# Fitting an antibody to the helices of an Hpt domain

A helix spends most of its backbone hydrogen bonds on itself, so a binder approaching a helical surface meets mainly side chains. At this site, oily groups that prefer to be buried lie beside charged groups that are costly to take out of water. How does one surface accommodate both?

The target is an Hpt domain protein from Gammaproteobacteria, and the binder is an antibody Fv with a heavy and a light chain. Nothing here is measured in a lab: every structure and every outcome is a computed prediction.

Target: MSHIDTQLLQQYIDMLGLAGIEESVRAFHNVIPDYMEALETNLLAKDSGGFRKQAHKIKGACRSIGFKRLATEMEYFEKAPWSWPEVTQKVASWDSKYQEDRALLDTWLQQAGNG

Starting design: VH: QVQLQQSGPGLVKPSGTLSLTCAVSGASDSEFTFSSWVRQSPGRGLEWIGGILDIFFTLYSPSLKSRVTMSVDQPKNQFSLHLTSVTAADTAVYYCARQDGQNEYWGQGTLVTVSS VL: DIQLTQSPSSLSVSVGDRVTITCRASQAISKYLAWYQQKPGKAPKLLLYAIDKLQSGVPSRFSGSGSGTDFTLTISSLQPEDFATYYCQHQDGGHFFGGGTKVEIK

In silico complex, binder last:
């Protein structure tokens, strides 16, 4: 529920069809490894401005396809007064959160296709 | 008040590139959007060309995918269409459109003629 | 590719008439069917999406129905501003449009 924005997804499906949103989701999965690598590069360089800019980009991509929890974490990276140890830990755990929310989204899309 | 204003050349030579821009004014920054292009001709009727989900993910008509590119200039609040290798079959009125949640807005239309 | 065939291609009607326009798909399609209205020299305007859902600001005299291959737009009591051309569109996959139905004053 709080992980995936199903109201947004249903609105887009109603306007673009299921095939349209499925193509957008595939595009997200294809680009997200490179986006996260860029985020980690800024983290390793301790480049706060670059890190926040990259987080903004990832936030927008996550919101666009209903990854609400992931977008909220990226908003925190973008805007909050965090520390480098804190965000290093959160970046290290990103993949597990991403895989969990991806599975929820895939399940929800499968069910939407049966309706 | 959201308004879409189209610009671009109305005449394109065969084998050239059709390029159009849609400028958006009055839109809210907080809305998720779908920005799209549709064309209309007597021979082909209404035809969806493609669109951009928010500013990130492009979707193209399968029949035009090899020739079409869309882009966003976010600072100028503009989105653009490029269609390459045009022929007389690409002569049409081109419309941009934008969907903000439940609201849909259209540009004024641009007649583009492909002729030598 | 899915082809959408609209009928009739045109009709002559009077204000107050009930108008029914049909859209037939070449194969069964899902619920992602929309209806557009277009007046001469103007851009299309979305009326209905997902078969029967009214777009914001569209009068309730417009309604949609159908399933499978057969879909219908109904105008319960035609008003003077409703003389236009109407298009169906399948919004899943290729975003195909029907050929249009021109609604003219009798």
């Amino acid at each position: 529920m709080s992980h995936i924005d199903t109201q947004l997804l249903q609105q887009y499906i109603d306007m673009l069809g299921l095939a349209g949103i499925e193509e957008s989701v595939r595009a997200f999965h294809n680009v997200i490894p490179d986006y996260m690598e860029a985020l980690e590069t800024n983290l390793l360089a301790k480049d706060s401005g670059g890190f926040r800019k990259q987080a903004h980009k990832i936030k927008g991509a996550c919101r666009s396809i209903g990854f609400k929890r992931l977008a909220t974490e990226m908003e925190y990276f973008e805007k909050a007064p965090w520390s480098w140890p804190e965000v290093t830990q959160k970046v290290a755990s990103w993949d597990s959160k991403y895989q969990e929310d991806r599975a929820l989204l895939d399940t929800w899309l499968q069910q939407a296709g049966n309706g | 008040q959201v308004q879409l204003q189209q610009s671009g050349p109305g005449l394109v030579k065969p084998s050239g590139t059709l390029s159009l821009t849609c400028a958006v004014s009055g839109a809210s920054d907080s809305e998720f959007t779908f920005s799209s292009w549709v064309r209309q001709s007597p021979g082909r009727g209404l035809e969806w060309i493609g669109g951009i989900l928010d500013i990130f993910f492009t979707l193209y008509s399968p029949s035009l995918k090899s020739r079409v590119t869309m882009s966003v200039d976010q600072p100028k609040n503009q989105f653009s269409l490029h269609l390459t290798s045009v022929t007389a079959a690409d002569t049409a009125v081109y419309y941009c459109a934008r969907q903000d949640g439940q609201n849909e807005y259209w540009g004024q239309g641009t007649l583009v003629t492909v002729s030598s | 590719d899915i082809q959408l065939t609209q009928s009739p291609s045109s009709l002559s009607v009077s204000v107050g008439d009930r108008v029914t326009i049909t859209c037939r798909a070449s194969q069964a399609i899902s619920k992602y069917l929309a209806w557009y209205q277009q007046k001469p020299g103007k851009a299309p305007k979305l009326l209905l999406y997902a078969i029967d859902k009214l777009q914001s600001g569209v009068p309730s005299r417009f309604s949609g129905s159908g399933s499978g291959t057969d879909f219908t737009l109904t105008i319960s009591s035609l008003q003077p501003e409703d003389f236009a051309t109407y298009y169906c569109q399948h919004q899943d996959g290729g975003h195909f449009f029907g050929g249009g139905t021109k609604v003219e004053i009798k």

Residues are numbered sequentially along each chain, not by an antibody scheme. At the start, heavy CDR-H1 covers target Leu8, Tyr12 and Leu16, while CDR-H2 reaches target Ser24, Ala27, Phe28, Ser64 and Ile65. The light chain meets the target from Ile13 to Ala19, including the loop at Gly17. In each round, a script mutates the best design so far, called the working design.

## Round 1: heavy Phe32 to Leu, Phe56 to Tyr and Gln99 to Gly

In this variant, predicted recognition of the target is poorer than in the starting design, which stays. Heavy Phe32 normally rests on target Leu8 and Tyr12, heavy Phe56 on target Gly60 and Ala61, and heavy Gln99, in CDR-H3, on target Met15. The variant has no reliable placement, so its contacts cannot explain the loss.

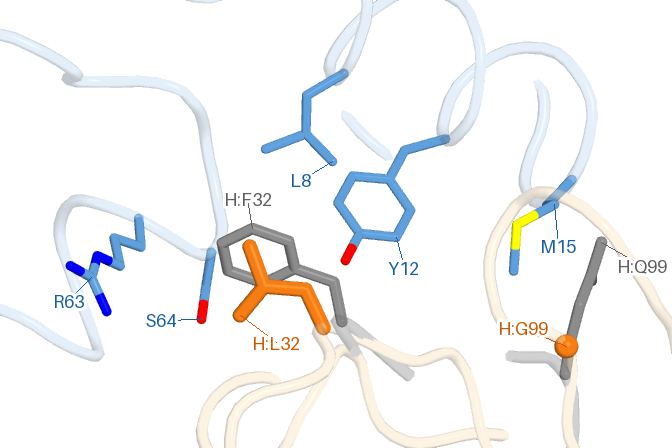
Heavy Phe32 to Leu and Gln99 to Gly near target Leu8, Tyr12 and Met15, with old side chains gray, new ones orange and target residues blue. Dashes in these pictures mark polar contacts in a single prediction; a bond that most other predictions lack is treated as absent in the text.

## Round 2: heavy Phe32 to Pro and Thr33 to Ser, light Gln91 to Tyr

These mutations strengthen predicted binding and enter the working design. Heavy Pro32 keeps target Leu8 and Tyr12, adds Arg63 and Ser64, and makes a backbone hydrogen bond to Tyr12. Proline's rigidity may help shape CDR-H1. Heavy Ser33, like the threonine, only grazes that tyrosine.

In CDR-L3, light Tyr91 trades a backbone hydrogen bond with target Gly17 for a bond to the Asp14 backbone, and lies along Asp14 to Gly17. The credit cannot be divided.

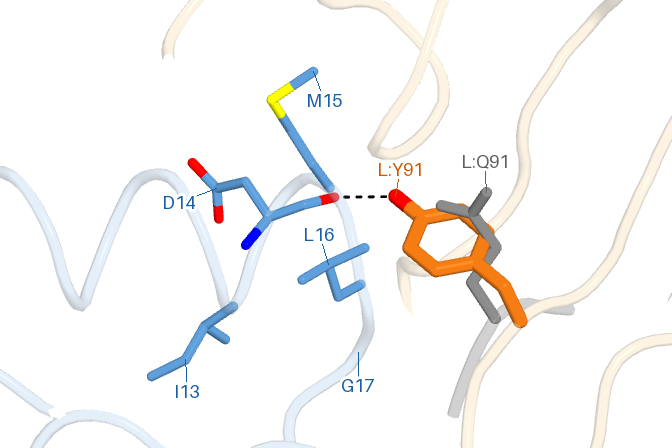
Light Gln91 to Tyr beside target Ile13 through Gly17.

## Round 3: heavy Pro32 to Asp, Phe57 to Leu and Gly101 to Ala

This set is predicted to fall far short of the working design and is dropped. Heavy Asp32 loses the proline's packing and hydrogen bond, plausibly because a charge sits badly beside target Leu8 and Tyr12. Heavy Leu57 keeps target Ala27 and Phe28 but no longer reaches Ser24 or Ile65. Heavy position 101 hardly meets the target either way.

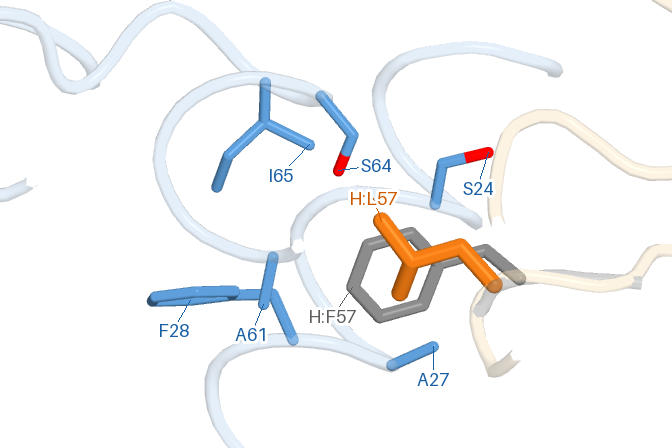
Heavy Phe57 to Leu near target Ser24, Ala27, Phe28 and Ile65.

## Round 4: heavy Asp29 to Glu and Phe34 to Val, light Tyr32 to Ile

According to the prediction, the binder becomes far worse at holding the target, so the working design stands. Heavy Asp29 had a backbone hydrogen bond to target Arg63, heavy Phe34 covered target Leu16, and light Tyr32, in CDR-L1, spanned target Ile13, Gly17 and Leu18. Losing two broad rings may be costly, but no dependable structure emerges to check this.

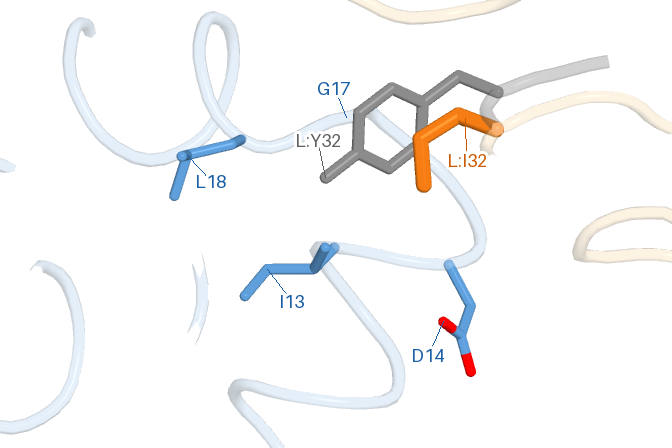
Light Tyr32 to Ile beside target Ile13, Gly17 and Leu18.

## Round 5: heavy Phe34 to Met

With this single mutation, modelled recognition is poorer, and the phenylalanine stays. Heavy Met34 still touches target Leu16 and even adds Met15, while heavy Pro32 loses target Arg63 and light Tyr49 loses target Met15. A rigid ring may support this region better than a flexible chain does, though the contacts alone do not settle it.

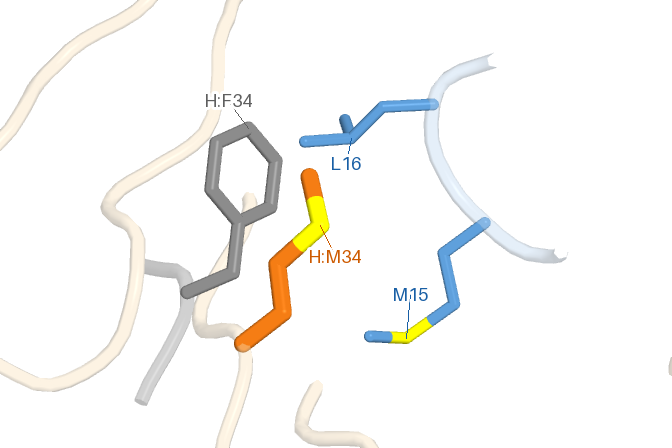
Heavy Phe34 to Met beside target Met15 and Leu16.

## Round 6: heavy Asp54 to Gly and Phe57 to Tyr

The pair strengthens computed binding and is carried forward. Heavy Gly54 gives up the aspartate's salt bridge with target Arg63, which now hydrogen-bonds to heavy Ser30. Heavy Tyr57 leaves target Phe28 and Ile65, keeps Ser24 and Ala27, and hydrogen-bonds to Glu23. Heavy Phe56 now lies against target Ala27, Phe28, Val31, Ala61, Ser64 and Ile65.

Glycine's freedom and tyrosine's hydroxyl may together let CDR-H2 settle with one ring in the oily patch and the other at its polar rim.

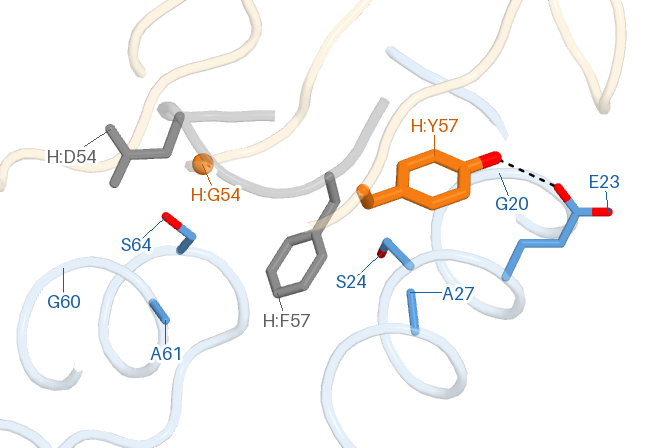
Heavy Phe57 to Tyr and Asp54 to Gly near target Glu23, Ser24, Ala27 and Ser64.

## Round 7: heavy Phe56 to Leu and Tyr57 to Ile, light Tyr49 to Phe

Set against the working design, this trio is predicted to do far worse and is discarded. Heavy Leu56 reaches only target Tyr35 and Ala61. Heavy Ile57 finds target Phe28 and Ile65 but cannot hydrogen-bond to Glu23. In the light framework, Phe49 loses the tyrosine's packing on target Asp14 and Met15. Any of these losses could matter.

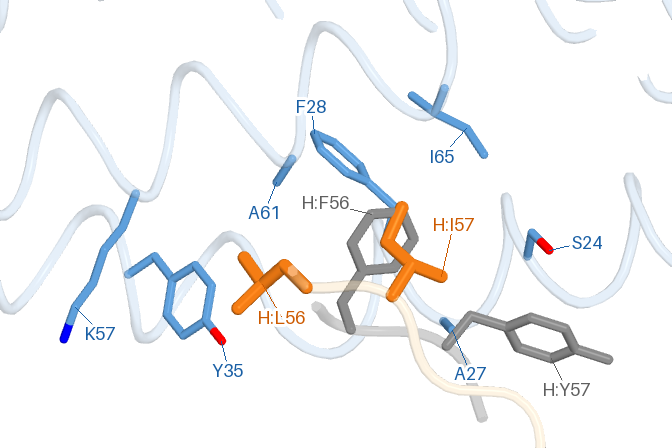
Heavy Phe56 to Leu and Tyr57 to Ile near target Ser24, Phe28, Tyr35, Ala61 and Ile65.

## Round 8: heavy Tyr57 to His, light Tyr32 to Thr

The prediction makes this binder far worse at holding the target, and both tyrosines stay. Histidine is shorter than the heavy tyrosine that reaches target Glu23, and threonine offers much less surface than the light tyrosine lying over target Ile13, Gly17 and Leu18. The variant's placement is too uncertain to tell which matters more.

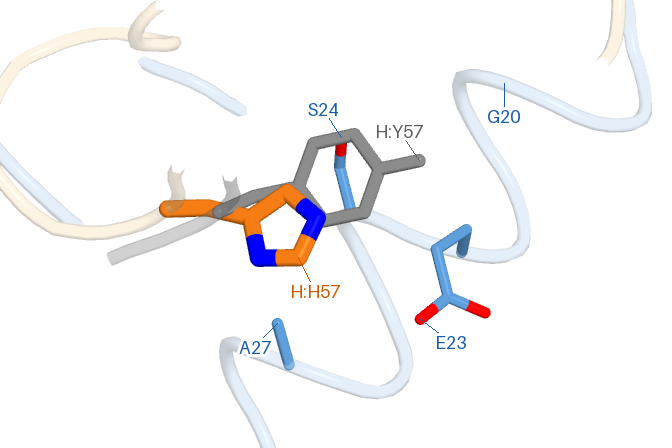
Heavy Tyr57 to His near target Glu23, Ser24 and Ala27.

## Round 9: heavy Leu53 to Ile and Ile55 to Phe, light Tyr32 to Pro

Predicted recognition is far poorer in this variant, which is set aside. Heavy Leu53 had touched target Tyr12, and heavy Ile55 target Tyr35 and Lys57. Both stay hydrophobic but change shape, while the light chain again loses its ring beside the target loop. Without a trustworthy structure, the cause remains open.

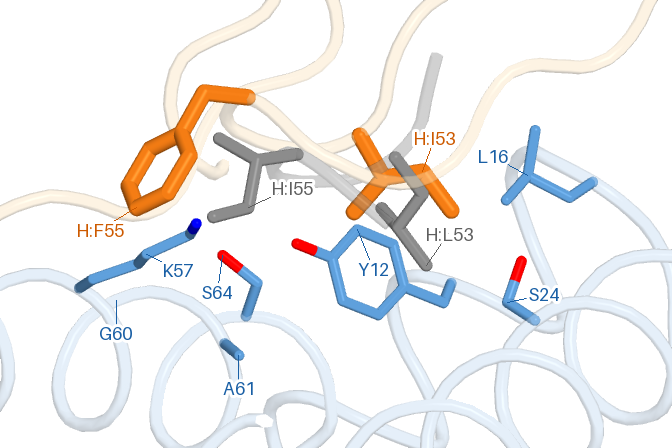
Heavy Leu53 to Ile and Ile55 to Phe near target Tyr12, Lys57 and Ser64.

## Round 10: heavy Phe34 to Leu and Phe56 to Val, light Tyr32 to Lys

These mutations sharply weaken predicted binding and are not kept. They remove three rings at once: from target Leu16, from the patch around target Phe28, and from the target's Gly17 loop. Smaller or charged replacements probably cover these surfaces poorly, although no convincing complex is available to inspect.

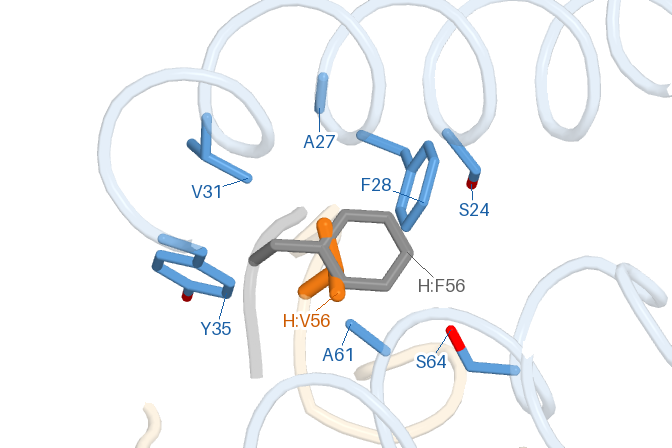
Heavy Phe56 to Val near target Ala27, Phe28, Val31 and Ala61.

## Round 11: heavy Phe34 to Gly, light Ala50 to Leu

This pair is predicted to underperform the working design, which is retained. Heavy Gly34 only brushes target Tyr12 and Leu16. Heavy Gln99 picks up both residues, and light Leu50, in CDR-L2, gains packing on target Asp14. These additions apparently do not repay the missing ring and the lost CDR-H1 hydrogen bonds to target His56 and Arg63.

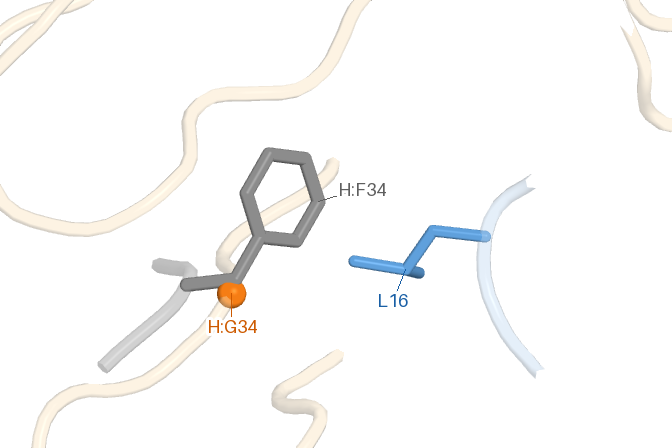
Heavy Phe34 to Gly beside target Leu16.

## Round 12: heavy Ser30 to Gly and Ser33 to Thr, light Ala50 to Val

According to the prediction, the binder holds the target about as well as before, so the working design is unchanged. Heavy Gly30 still hydrogen-bonds to target Arg63, now through its backbone. Heavy Thr33 loses a backbone bond to target Tyr12, while light Val50 gains contact with target Asp14. These positions may be tolerant, or the effects may cancel.

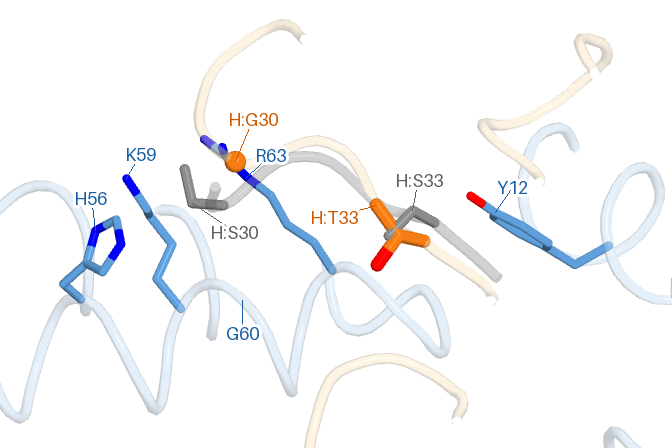
Heavy Ser30 to Gly and Ser33 to Thr near target Tyr12 and Arg63.

## Round 13: light Tyr91 to Ala

In the alanine variant, predicted recognition improves, and it becomes the working design. The tyrosine lay along target Asp14 to Gly17 and bonded to the Asp14 backbone. Light Ala91 packs only on target Leu16, but makes the backbone-to-backbone hydrogen bond with Gly17 that the original glutamine had. Heavy Gln99 and Gly101 also gain backbone bonds to target Tyr12.

Removing bulk plausibly lets both chains seat better. Tyrosine arrived in a favorable set in round 2, but that did not make it the best choice here.

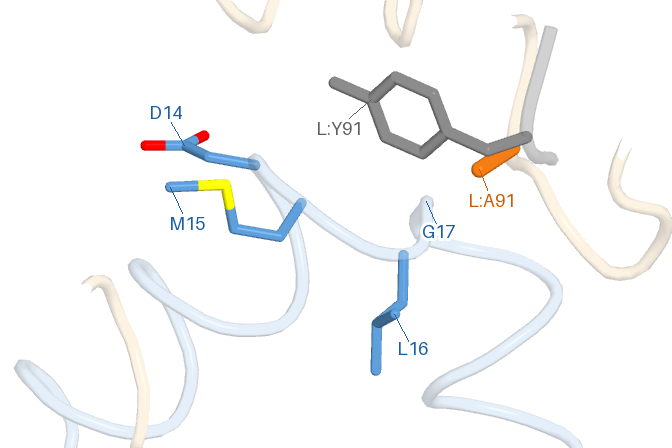
Light Tyr91 to Ala beside target Asp14, Met15, Leu16 and Gly17.

## Round 14: heavy Leu53 to Asp, Tyr57 to Gly and Leu59 to Arg

The three mutations weaken modelled binding and are dropped. Heavy Asp53 swaps packing on target Tyr12 for a hydrogen bond to Ser24. Heavy Arg59, replacing a leucine that made little contact, forms a salt bridge with target Glu23 and hydrogen bonds to Gly20 and Ser24. But heavy Gly57 has no lasting contact, and CDR-H1 loses bonds to target Tyr12, His56 and Arg63. The new polar links seem insufficient compensation.

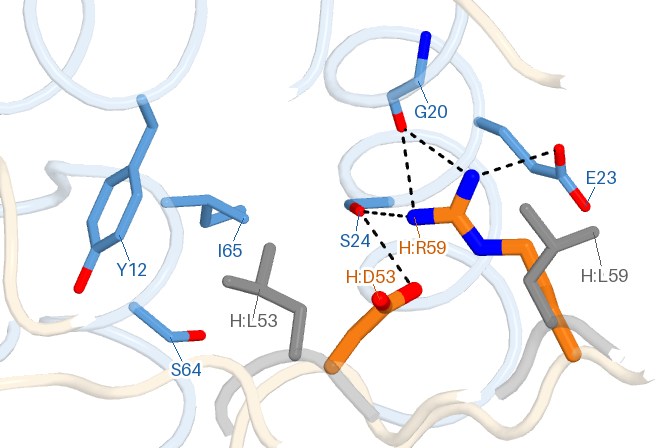
Heavy Leu59 to Arg and Leu53 to Asp near target Tyr12, Gly20, Glu23 and Ser24.

## Round 15: heavy Ser35 to Asn, Leu53 to Phe and Gln99 to Val

This set is predicted to outperform the working design and replaces it. Where heavy Leu53 touched only target Tyr12, Phe53 also reaches Leu16, Ile21, Ser24, Ser64 and Ile65, apparently filling a largely hydrophobic hollow between helices. Heavy Val99 keeps the backbone bond to target Tyr12 and the contact with Met15, and adds packing on Tyr12. Heavy position 35 stays clear of the target. The new ring is an attractive explanation, but it is not tested alone.

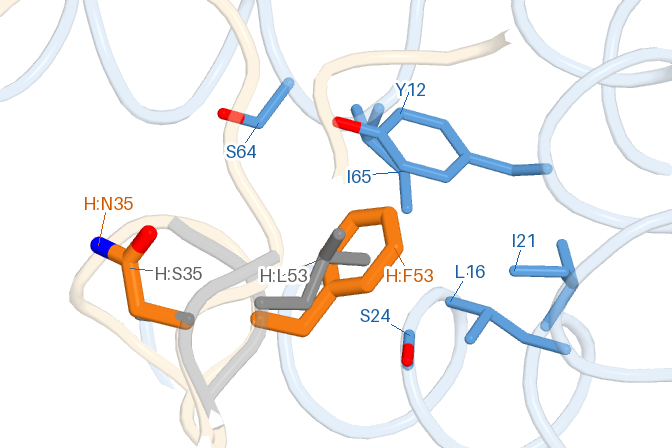
Heavy Leu53 to Phe and Ser35 to Asn, with target Tyr12, Leu16, Ile21, Ser24, Ser64 and Ile65.

## Round 16: heavy Phe56 to Leu and Glu104 to Phe, light Asp92 to Val

The prediction leaves this binder far worse at holding the target, and nothing is kept. Heavy Leu56 retains target Phe28 and Ala61 and adds Tyr35, but loses Ala27, Val31 and Ile65. Heavy Phe104 finds no partner where the glutamate skimmed target Met15. Light Val92 loses the aspartate's hydrogen bonds to the backbone of target Leu18 and Ala19. Aspartate often caps the exposed amides at the start of a helix, which valine's side chain cannot do.

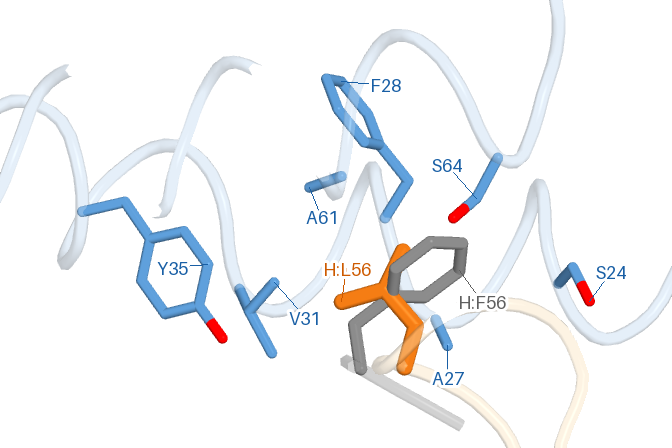
Heavy Phe56 to Leu near target Ala27, Phe28, Val31, Tyr35 and Ala61.

## Round 17: heavy Ser30 to Gln, light Tyr49 to His and Gly93 to Tyr

Computed recognition is poorer here than in the working design, which stays. Heavy Gln30 exchanges a hydrogen bond to target Arg63 for bonds to His56 and Gly60. Light His49 keeps target Asp14 and Met15, and light Tyr93 adds packing on target Leu16 and Gly20 and a bond to Ser24. Heavy Ser33 loses target Ser64 and heavy Phe53 loses target Ile65, but the contacts do not clearly explain the result.

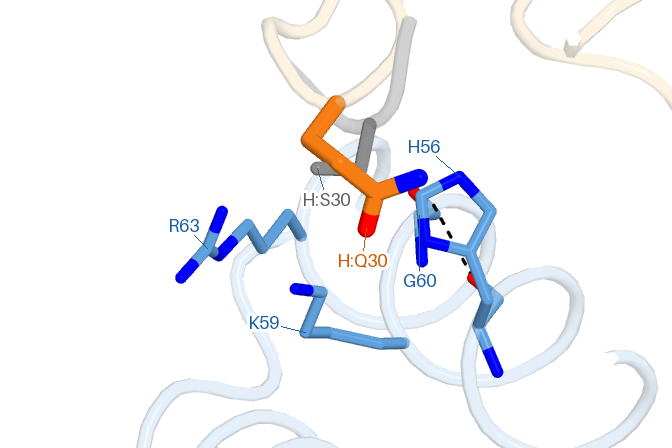
Heavy Ser30 to Gln near target His56, Lys59, Gly60 and Arg63.

## Round 18: heavy Phe56 to Asn and Tyr57 to His, light Tyr49 to Ile

These mutations greatly weaken predicted binding and are discarded. Heavy Asn56 keeps only target Val31, as might be expected of a small polar group on an oily patch. Heavy His57 packs where the tyrosine did but misses the hydrogen bond to target Glu23. Light Ile49 preserves contact with target Asp14 and Met15, so suspicion falls mainly on CDR-H2.

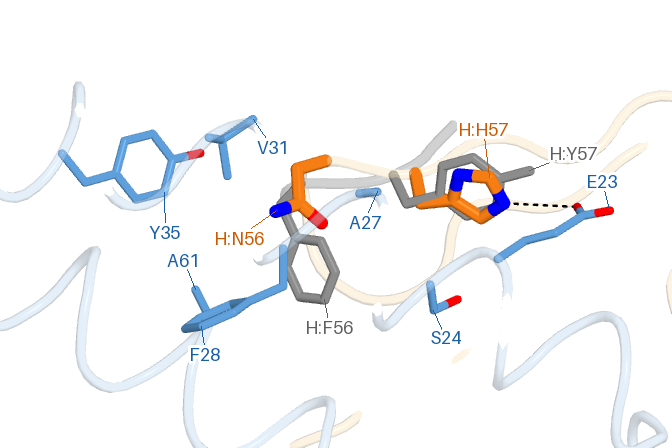
Heavy Phe56 to Asn and Tyr57 to His near target Glu23, Ala27, Phe28 and Val31.

## The final design

The best design is the one from round 15, predicted to bind far better than the start and with a confidently modelled interface. It carries heavy Pro32, Ser33, Asn35, Phe53, Gly54, Tyr57 and Val99, plus light Ala91.

Final design: VH: QVQLQQSGPGLVKPSGTLSLTCAVSGASDSEPSFNSWVRQSPGRGLEWIGGIFGIFYTLYSPSLKSRVTMSVDQPKNQFSLHLTSVTAADTAVYYCARVDGQNEYWGQGTLVTVSS VL: DIQLTQSPSSLSVSVGDRVTITCRASQAISKYLAWYQQKPGKAPKLLLYAIDKLQSGVPSRFSGSGSGTDFTLTISSLQPEDFATYYCQHADGGHFFGGGTKVEIK

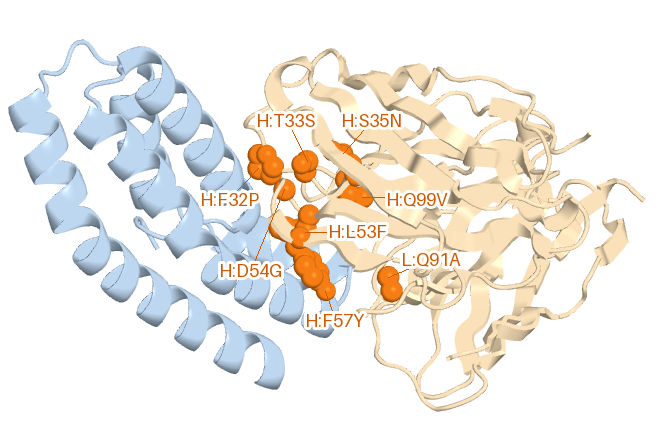
The final complex, with the target pale blue, the binder pale orange and side chains that differ from the start as orange spheres.

## What this target wants from a binder

The predictions favor aromatic rings on the target's hydrophobic surfaces: heavy Phe34 on target Leu16, heavy Phe53 between target Tyr12 and Ile65, heavy Phe56 against target Phe28 and Val31, and light Tyr32 over the Gly17 loop. Every variant replacing heavy Phe34, heavy Phe56 or light Tyr32 fares worse, though only heavy Phe34 is tested alone.

Elsewhere they favor compact residues. Light Ala91, the one gain traced to a single mutation, pairs its backbone with target Gly17. Heavy Pro32 and Val99 sit against target Tyr12, and heavy Gly54 accompanies the resettled CDR-H2.

At the rim, the favored design matches polar groups to specific partners: heavy Tyr57 to target Glu23, heavy Asp29 and Ser30 to target His56 and Arg63, light Lys53 to target Asp14, and light Asp92 to the backbone of target Leu18 and Ala19.

The predictions argue against shrinking the central rings, putting tyrosine's bulk at light position 91, or placing aspartate at heavy positions 32 and 53, although those aspartates come with other mutations. Extra hydrogen bonds and salt bridges are no guarantee of better predicted binding, especially when they come at the expense of packing.